Designing a nanobody against a Pseudomonas DUF3077 protein

The target was a DUF3077 domain-containing protein from an unclassified Pseudomonas, with this sequence: MEGDDNVGEAKAVTAGELVIILGQYHSAIARLGSGIISLSGALKHSEDVDVKQAADEAWVKLNEFIDCMEGVADGLNALTQKKEA

The starting nanobody, numbered sequentially rather than by an antibody scheme, was: DVQLVESGGGLVQPGGSLRLSCAASGRTSSIRAMGWFRQAPGKAREFVVAIARSGITYDAVSLEGRFTISRDNAKNTVYLQINSLRPEDTAVYYCASNTKGRGLLGQGIDDYDYWGQGTLVTVSS

Backbone model:
């Protein structure tokens, strides 16, 4: 099927190159999470009871998100730290 | 056991910048988050900013944009960059680590289990 081929010189992607790309996605998601955490933290001080309650509920989910991201970071770091002695 | 050593405090002029360092030693693999608190004269110790092991940051003063945390994993060191310094930033700045917590969004003193001795930042004309 010639129409679907990438006719350029495509080099096979190594596991190391994939880990680098995944690390970039991890960083982007972490920065987005940091922004949402900042907003949610500010909203927890709202005088509006409904806003404060929504922020408190988001805080629980953000804690779960941080735990998940810690696991991803640990996995990526382990892969990049494995080098021959 | 985690040991934290702050450095970089001193006397600075308003509008200046200062970079504080906190080097961790001991069982550093147990650290889930590191952060900064400050205590101005006559005030309670307050949360400034933290960074989780994942790289996620969170702060109590981010609306001003003057306090930025960063980390060098190779040195087990976090940094606090303070820009546009004001006299009200005069305080003892404490580094703290959280090794026990689940839900690493803690901003209270009780959420952090190891502390440095503090480094004094004085902002005066």
């Amino acid at each position: 099927m010639e129409g679907d081929d990438n006719v350029g010189e495509a080099k096979a992607v190594t596991a190391g190159e994939l880990v680098i790309i995944l690390g970039q996605y991890h960083s982007a998601i972490a920065r987005l999470g940091s922004g949402i955490i900042s907003l949610s933290g500010a909203l927890k001080h709202s005088e509006d009871v409904d806003v404060k309650q929504a922020a408190d509920e988001a805080w629980v989910k953000l804690n779960e998100f941080i735990d998940c991201m810690e696991g991803v970071a640990d996995g990526l770091n382990a892969l990049t730290q494995k080098k021959e002695a | 056991d985690v040991q934290l050593v702050e450095s970089g405090g001193g006397l600075v002029q308003p509008g200046g910048s200062l970079r504080l360092s906190c080097a961790a030693s001991g069982r550093t693999s147990s650290i889930r988050a590191m952060g900064w608190f400050r205590q101005a004269p006559g005030k309670a110790r307050e949360f400034v900013v933290a960074i989780a092991r994942s790289g996620i940051t969170y702060d109590a003063v981010s609306l001003e944009g003057r306090f930025t945390i960063s980390r060098d994993n190779a040195k087990n060191t976090v940094y606090l960059q303070i820009n546009s310094l004001r006299p009200e930033d005069t305080a003892v700045y404490y580094c703290a680590s959280n090794t026990k917590g689940r839900g690493l969004l803690g901003q209270g003193i009780d959420d952090y289990d190891y502390w440095g001795q503090g480094t004094l930042v004085t902002v005066s004309s």

All structures came from a model, and the effects on binding were predicted from those interfaces rather than measured.

The first design put lysine in place of the binder's Arg32 and alanine in place of its Thr57. Arg32, in CDR1, had formed a salt bridge with target Glu70, and Thr57, in CDR2, a backbone hydrogen bond to target Ser34. The pair was predicted to bind more weakly, and the start remained the parent sequence. No reliable pose emerged. Lysine keeps the charge, but may have lacked arginine's reach.

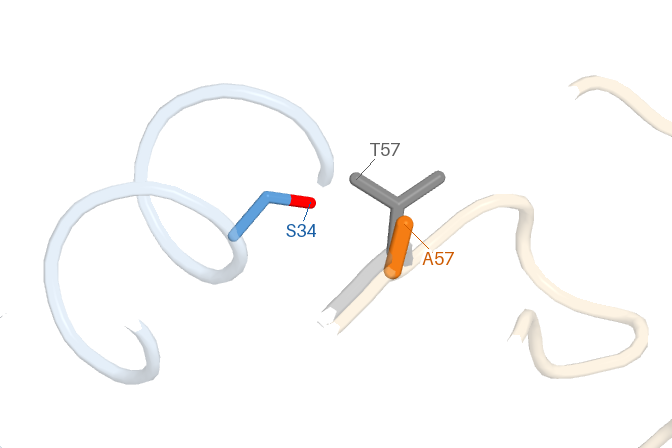
Alanine in place of Thr57 near target Ser34, with the old side chain gray, the new one orange and the target blue. Dashes in these pictures mark polar contacts in a single prediction; the text goes by what most predictions agree on, which may be fewer bonds.

Next came leucine in place of Ser54 and glutamine in place of Gly103. Ser54, in CDR2, had rested against target Met69 and bonded through its backbone to target His26, while Gly103, in CDR3, grazed target Asn63 and Asp67. The swaps were predicted to be strongly deleterious and were dropped. The model could not place the binder with confidence, perhaps because one or both sites lacked room for a larger residue.

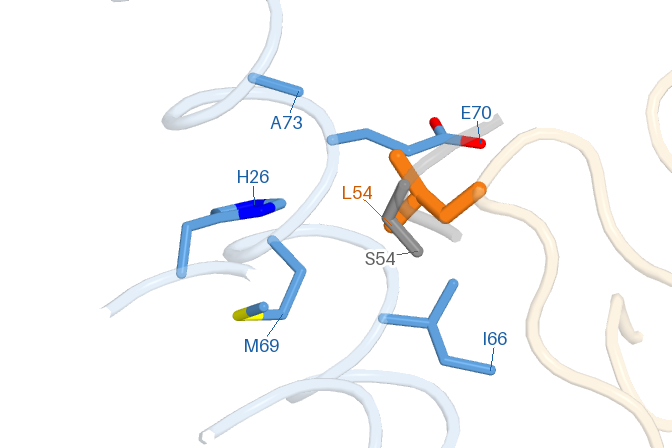
Leucine in place of Ser54, with target His26, Met69 and Glu70.

The third design had phenylalanine in place of Arg53 and aspartate in place of Ser54. Arg53 had made salt bridges to target Glu70 and Asp74, beside the serine's contacts with His26 and Met69. By the model, this binder was far less likely to bind, and it was set aside. Its pose was uncertain, but an aspartate so near the target's acids could have been repelled.

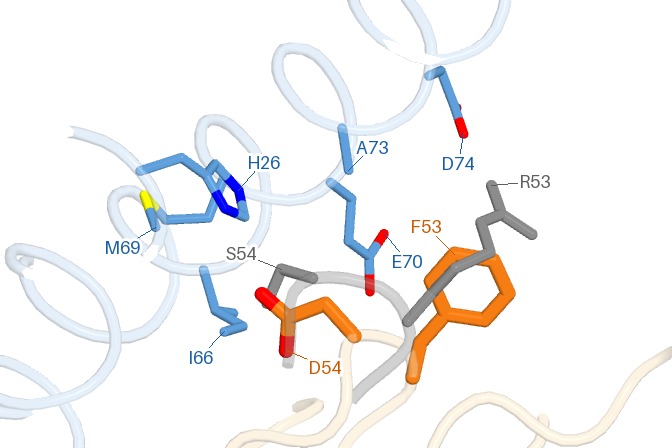
Phenylalanine in place of Arg53 and aspartate in place of Ser54, with target His26, Met69, Glu70 and Asp74.

Phenylalanine in place of Arg53 was then paired with tryptophan in place of Tyr58. The arginine had bridged to the two target acids, and the tyrosine, also in CDR2, had only brushed target Ile37. This design was predicted to bind more tightly and became the parent sequence. Phe53 lay against target Ala73 and Asn77, while Trp58 still only brushed Ile37. Binder Arg32 gained a salt bridge to target Asp74 and binder Ser54 gained hydrogen bonds to target Glu70, though binder Leu105 lost its packing against target Asn63. The phenyl ring may have covered more helix while its neighbors satisfied the acids, but neither swap was tested alone.

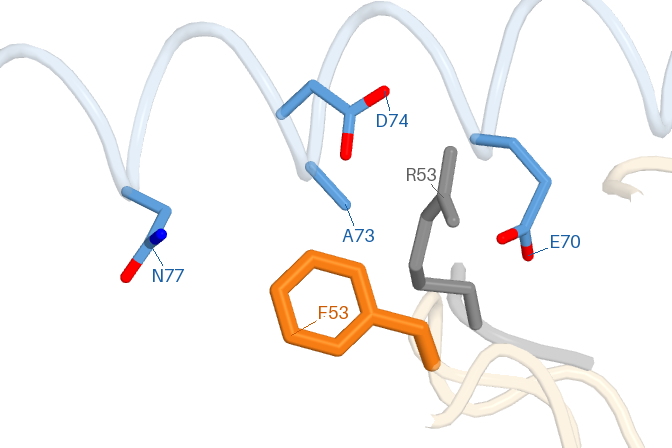
Phenylalanine in place of Arg53, with target Glu70, Ala73, Asp74 and Asn77.

The fifth design carried isoleucine in place of Ala52 and proline in place of Ile109. Ala52, in CDR2, had just reached target Glu70, and Ile109, in CDR3, had no lasting target contact. Predicted binding was much weaker, so the parent sequence stayed. With no dependable pose, contacts could not tell crowding in CDR2 from a changed CDR3 backbone.

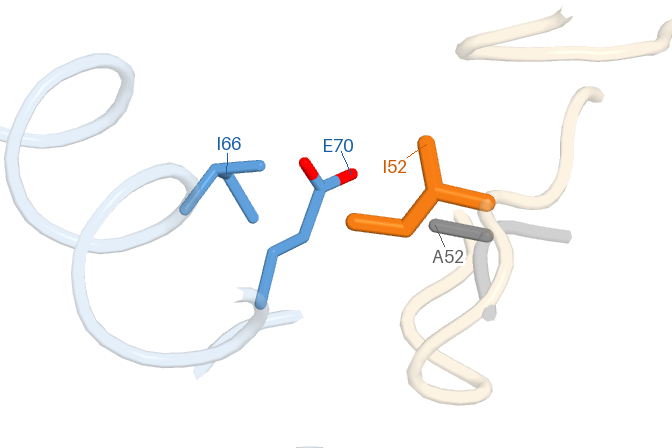
Isoleucine in place of Ala52, with target Ile66 and Glu70.

Isoleucine in place of Ala52 appeared again, now with isoleucine in place of Thr57. The alanine had skimmed target Glu70, and the threonine had hydrogen-bonded to target Ser34 through both backbone and side chain. The combination was predicted to be highly deleterious and was not kept. The binder found no convincing position, possibly through added bulk or the missing hydroxyl.

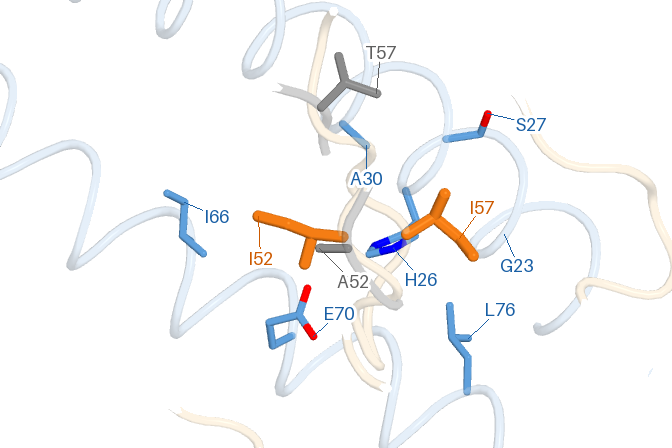
Isoleucines in place of Ala52 and Thr57, laid onto the parent's pose, with target His26, Ala30, Ile66 and Glu70.

The seventh design combined isoleucine in place of Ala52 with valine in place of Trp58. The old residues had made only glancing contacts, with target Glu70 and Ile37 respectively. The model made this binder more likely to bind, and both swaps entered the parent sequence. Ile52 packed against target Ile66 and Glu70, and Val58 against target Ile37. Binder Asp59 gained a hydrogen bond to target Ser38, and binder Leu104 settled against target Ile66 and Glu70. Since Ile52 had twice fared badly alongside Trp58, a larger residue at 52 may have needed a smaller one at 58.

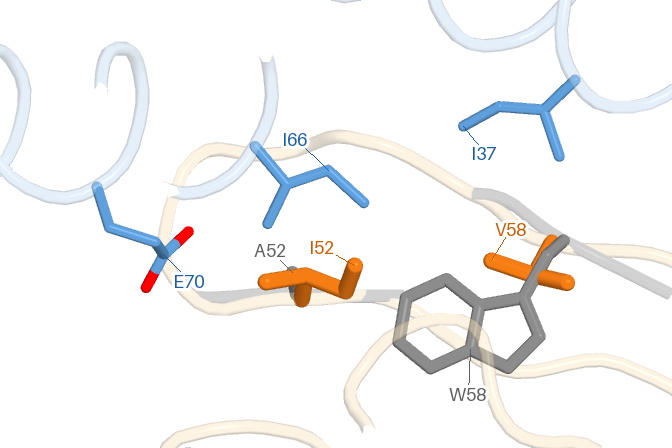
Isoleucine in place of Ala52 and valine in place of Trp58, with target Ile37, Ile66 and Glu70.

Tyrosines then went in place of Ser54 and Leu105. The serine had hydrogen-bonded to target His26 and Glu70, and the CDR3 leucine had nestled among target Ile37, Trp59, Leu62, Asn63 and Ile66. This design was predicted to bind far more weakly and was discarded. There was no trustworthy pose, and either ring may have been too large for its site.

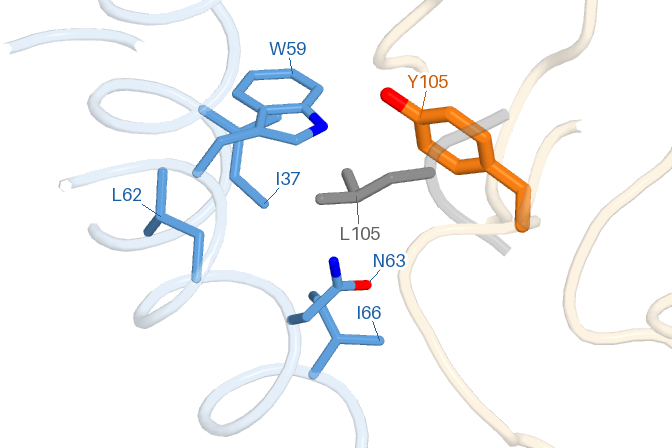
Tyrosine in place of Leu105, with target Ile37, Trp59, Leu62, Asn63 and Ile66.

The ninth design put threonine in place of Ser54 and asparagine in place of Gly55. The serine had engaged target His26, Met69 and Glu70, while the glycine lightly touched target Ala30 and Ser34. The swaps were predicted to be strongly deleterious, leaving the parent sequence unchanged. Thr54 held no steady contact, and Asn55 touched no more than glycine had. Binder Arg32, Ile52 and Phe53 lost contacts with target Asp74, Glu70 and Ala73 respectively. Even modest additions, it seemed, could unseat this part of CDR2.

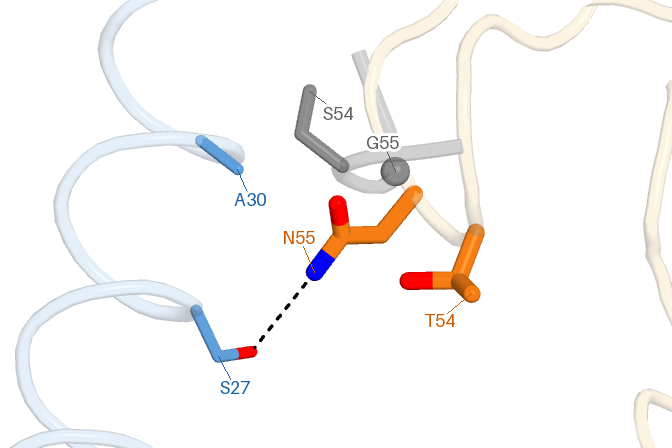
Threonine in place of Ser54 and asparagine in place of Gly55, with the old binder laid onto the new pose near target Ser27 and Ala30.

Glutamate in place of Thr57 came with arginine in place of Leu105. The threonine had bonded to target Ser34, and the leucine had covered the nonpolar patch around target Leu62. By the model, binding became much less likely, and neither swap was retained. No clear pose formed. Burying arginine's charge in that patch would probably have been costly, though the glutamate may have contributed.

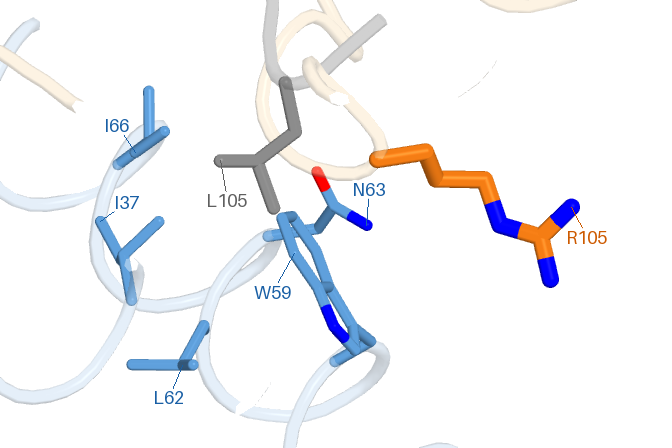
Arginine in place of Leu105, with target Ile37, Trp59, Leu62 and Ile66.

The next design had histidine in place of Arg32 and serine in place of Ile56. Arg32 had paired with target Glu70 and Asp74, and Ile56, in CDR2, had pressed against target Ala30, Phe65, Ile66 and Met69. Much weaker binding was predicted, and the parent sequence stood. The pose was unresolved, but a mostly uncharged histidine would be a poor partner for the acids, and serine a poor filler for a hydrophobic site.

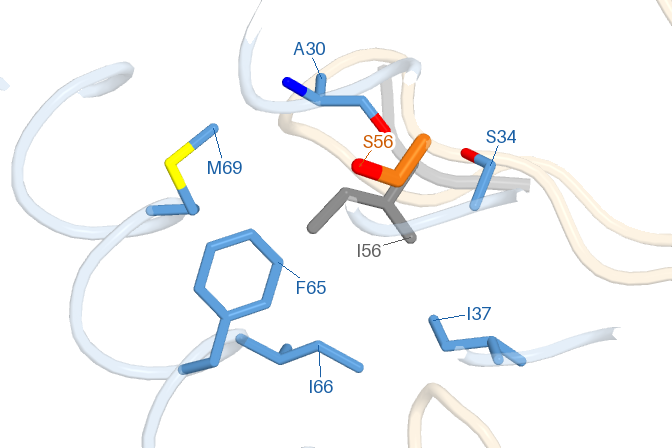
Serine in place of Ile56, laid onto the parent's pose, with target Ala30, Phe65, Ile66 and Met69.

The twelfth design brought together isoleucine in place of Thr57 and proline in place of Ile109. Thr57 had held target Ser34 by backbone and hydroxyl, whereas Ile109 had no regular partner on the target. The pair was predicted to be beneficial and joined the parent sequence. Ile57 kept only the backbone bond, and Pro109 made no steady contact, so the contacts did not explain the gain. Each swap had earlier appeared in a poor design containing both Ile52 and Trp58, which added to the suspicion about that pairing.

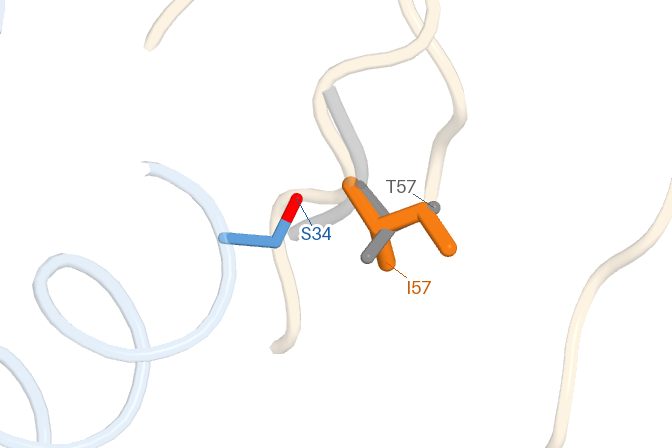
Isoleucine in place of Thr57, with target Ser34.

Then came asparagine in place of Phe53 and isoleucine in place of Leu105. The ring had lain across target Ala73, Asp74 and Asn77, and the leucine had spanned target Ile37, Trp59, Leu62, Asn63 and Ile66. This binder was far less likely to bind, by the model, and was dropped. It could not be placed reliably. Asparagine offers less packing surface, and isoleucine, branching nearer the backbone, may have fitted the leucine's site badly.

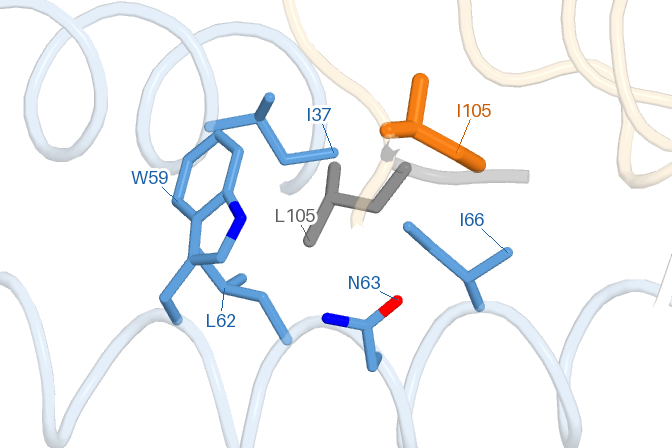
Isoleucine in place of Leu105, with target Ile37, Trp59, Leu62 and Ile66.

Another design put tryptophan in place of Ile57 and asparagine in place of Gln107. Ile57 had made the backbone bond to target Ser34, and Gln107, in CDR3, had grazed target Trp59. It was predicted to bind much more weakly and was not carried forward. Without a firm pose the cause stayed open, although the bulky indole might have disturbed the backbone's approach.

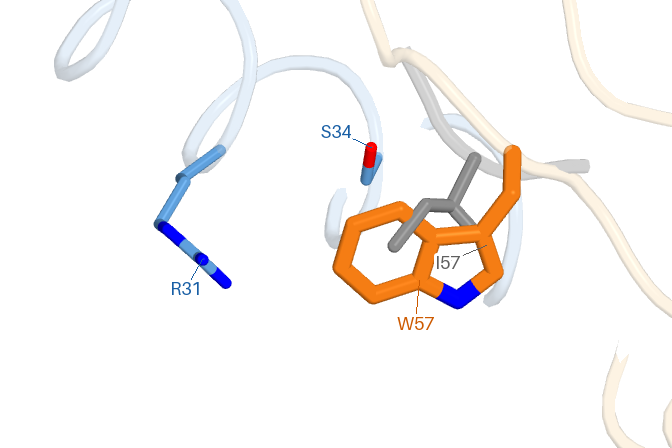
Tryptophan in place of Ile57, with target Arg31 and Ser34.

The fifteenth design had methionine in place of Ser54 and tryptophan in place of Val58. The serine had bonded to target His26 and Glu70, and the valine had leaned on target Ile37. These swaps were predicted to be severely deleterious and were left behind. The model settled on no pose. Methionine removed the hydroxyl, and tryptophan restored the suspect pairing with binder Ile52, so either could have been responsible.

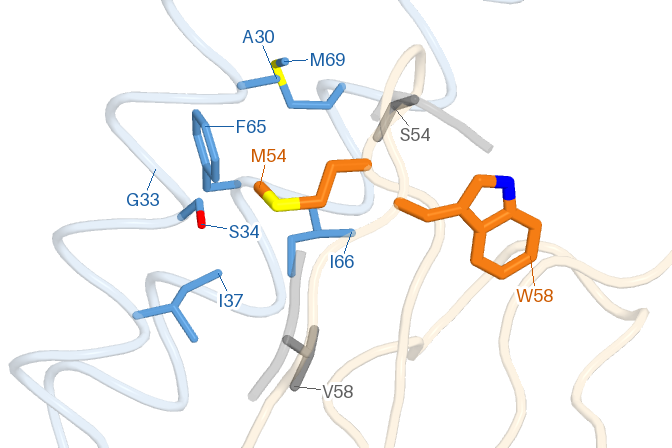
Methionine in place of Ser54 and tryptophan in place of Val58, with target Ser34, Ile37, Ile66 and Met69.

Lysine in place of Phe53 was tried with tryptophan in place of Ser54. Between them, the old residues had touched target His26 and the helix from Met69 to Asn77. Predicted binding was far weaker, and the parent sequence was retained. No credible pose resulted. Lysine might have suited the nearby acids, but tryptophan probably could not fit where serine had sat.

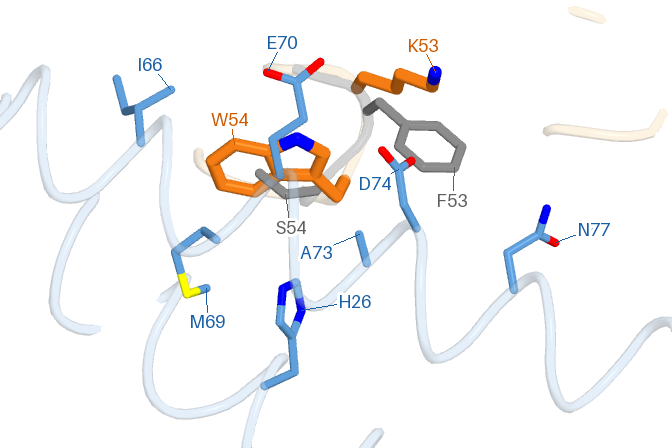
Lysine in place of Phe53 and tryptophan in place of Ser54, with target His26, Met69, Glu70, Asp74 and Asn77.

Next were tyrosine in place of Asp59 and valine in place of Leu105. Asp59, in CDR2, had hydrogen-bonded to target Ser38, and Leu105 had occupied the patch around target Leu62. The model rated this design much less likely to bind, and it was set aside. Its placement was uncertain. Valine may have been too short to span the patch, and tyrosine may have forfeited the hydrogen bond.

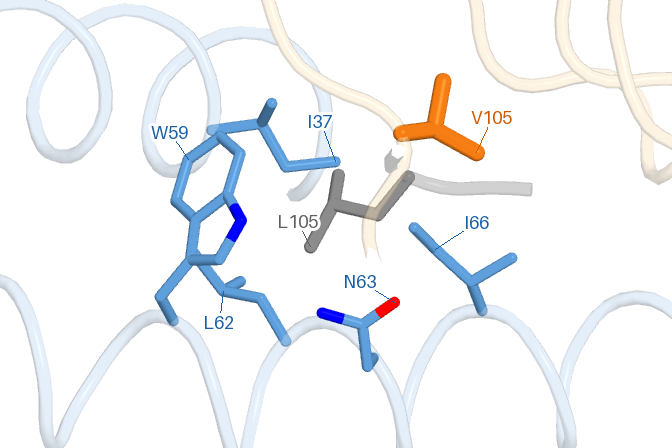
Valine in place of Leu105, with target Ile37, Trp59, Leu62 and Ile66.

The eighteenth design put arginine in place of Gly55 and serine in place of Ile56. The glycine had skimmed target Ala30 and Ser34, and the isoleucine had sat among target Ala30, Phe65, Ile66 and Met69. The pair was predicted to be strongly deleterious and was not kept. The binder shifted, with Arg55 touching target Ala73 and forming a salt bridge to Asp74, and Ser56 hydrogen-bonding to target His26, Glu70 and the Met69 backbone. Binder Ile57 and Val61 found new packing, but Arg32 lost both salt bridges and Ile52 left target Ile66. The new contacts apparently did not repay the loss of the original arrangement.

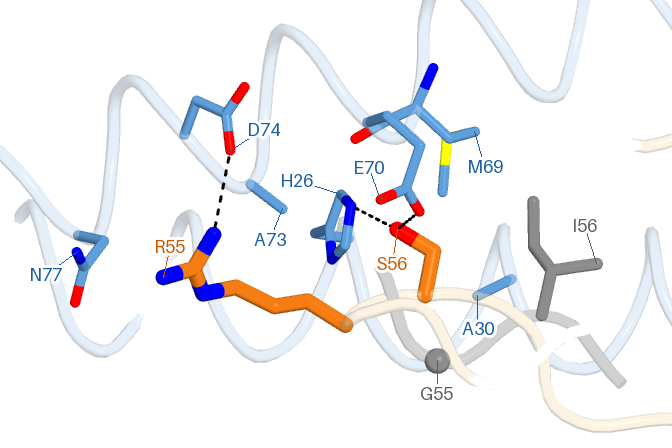
Arginine in place of Gly55 and serine in place of Ile56, with target His26, Met69, Glu70, Ala73 and Asp74.

The best design overall was the twelfth, carrying Ile52, Phe53, Ile57, Val58 and Pro109. It was predicted to bind far more tightly than the start, with moderate confidence in its modelled interface. Its sequence was: DVQLVESGGGLVQPGGSLRLSCAASGRTSSIRAMGWFRQAPGKAREFVVAIIFSGIIVDAVSLEGRFTISRDNAKNTVYLQINSLRPEDTAVYYCASNTKGRGLLGQGPDDYDYWGQGTLVTVSS

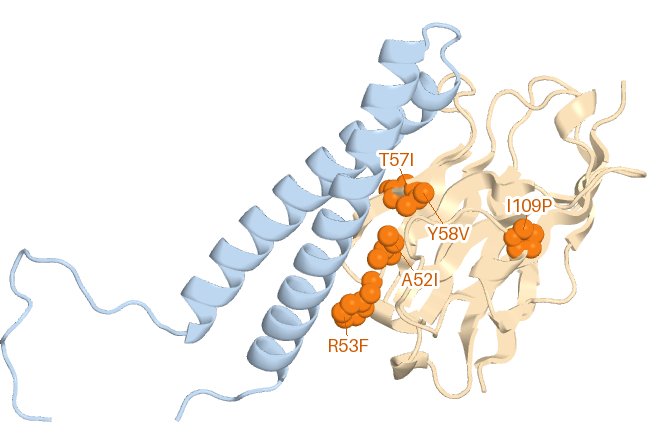
The whole final complex, with the target pale blue, the binder pale orange and the side chains that differ from the start as orange spheres.

Taken together, the predictions favored well-fitted nonpolar side chains on the target's helices. Binder Leu105 covered target Ile37, Trp59, Leu62 and Ile66, and binder Ile56 covered target Ala30, Phe65, Ile66 and Met69. Around them, the binder's Ile52 and Leu104 met target Ile66 and Glu70, its Val58 met Ile37, and its Phe53 lay over Ala73, Asp74 and Asn77. The favored polar contacts were arginine at binder position 32 for target Glu70 and Asp74, a small serine at 54 for His26 and Glu70, the backbone at 57 for Ser34, and aspartate at 59 for Ser38.

The predictions disfavored every design that replaced the binder's Ser54, Gly55, Arg32 or Leu105, even with a similar residue, as well as those with serine at 56 or with Trp58 alongside Ile52. Because the swaps always came in pairs, these remained inferences about single positions, and a swap seen in one poor design could still belong in a better one.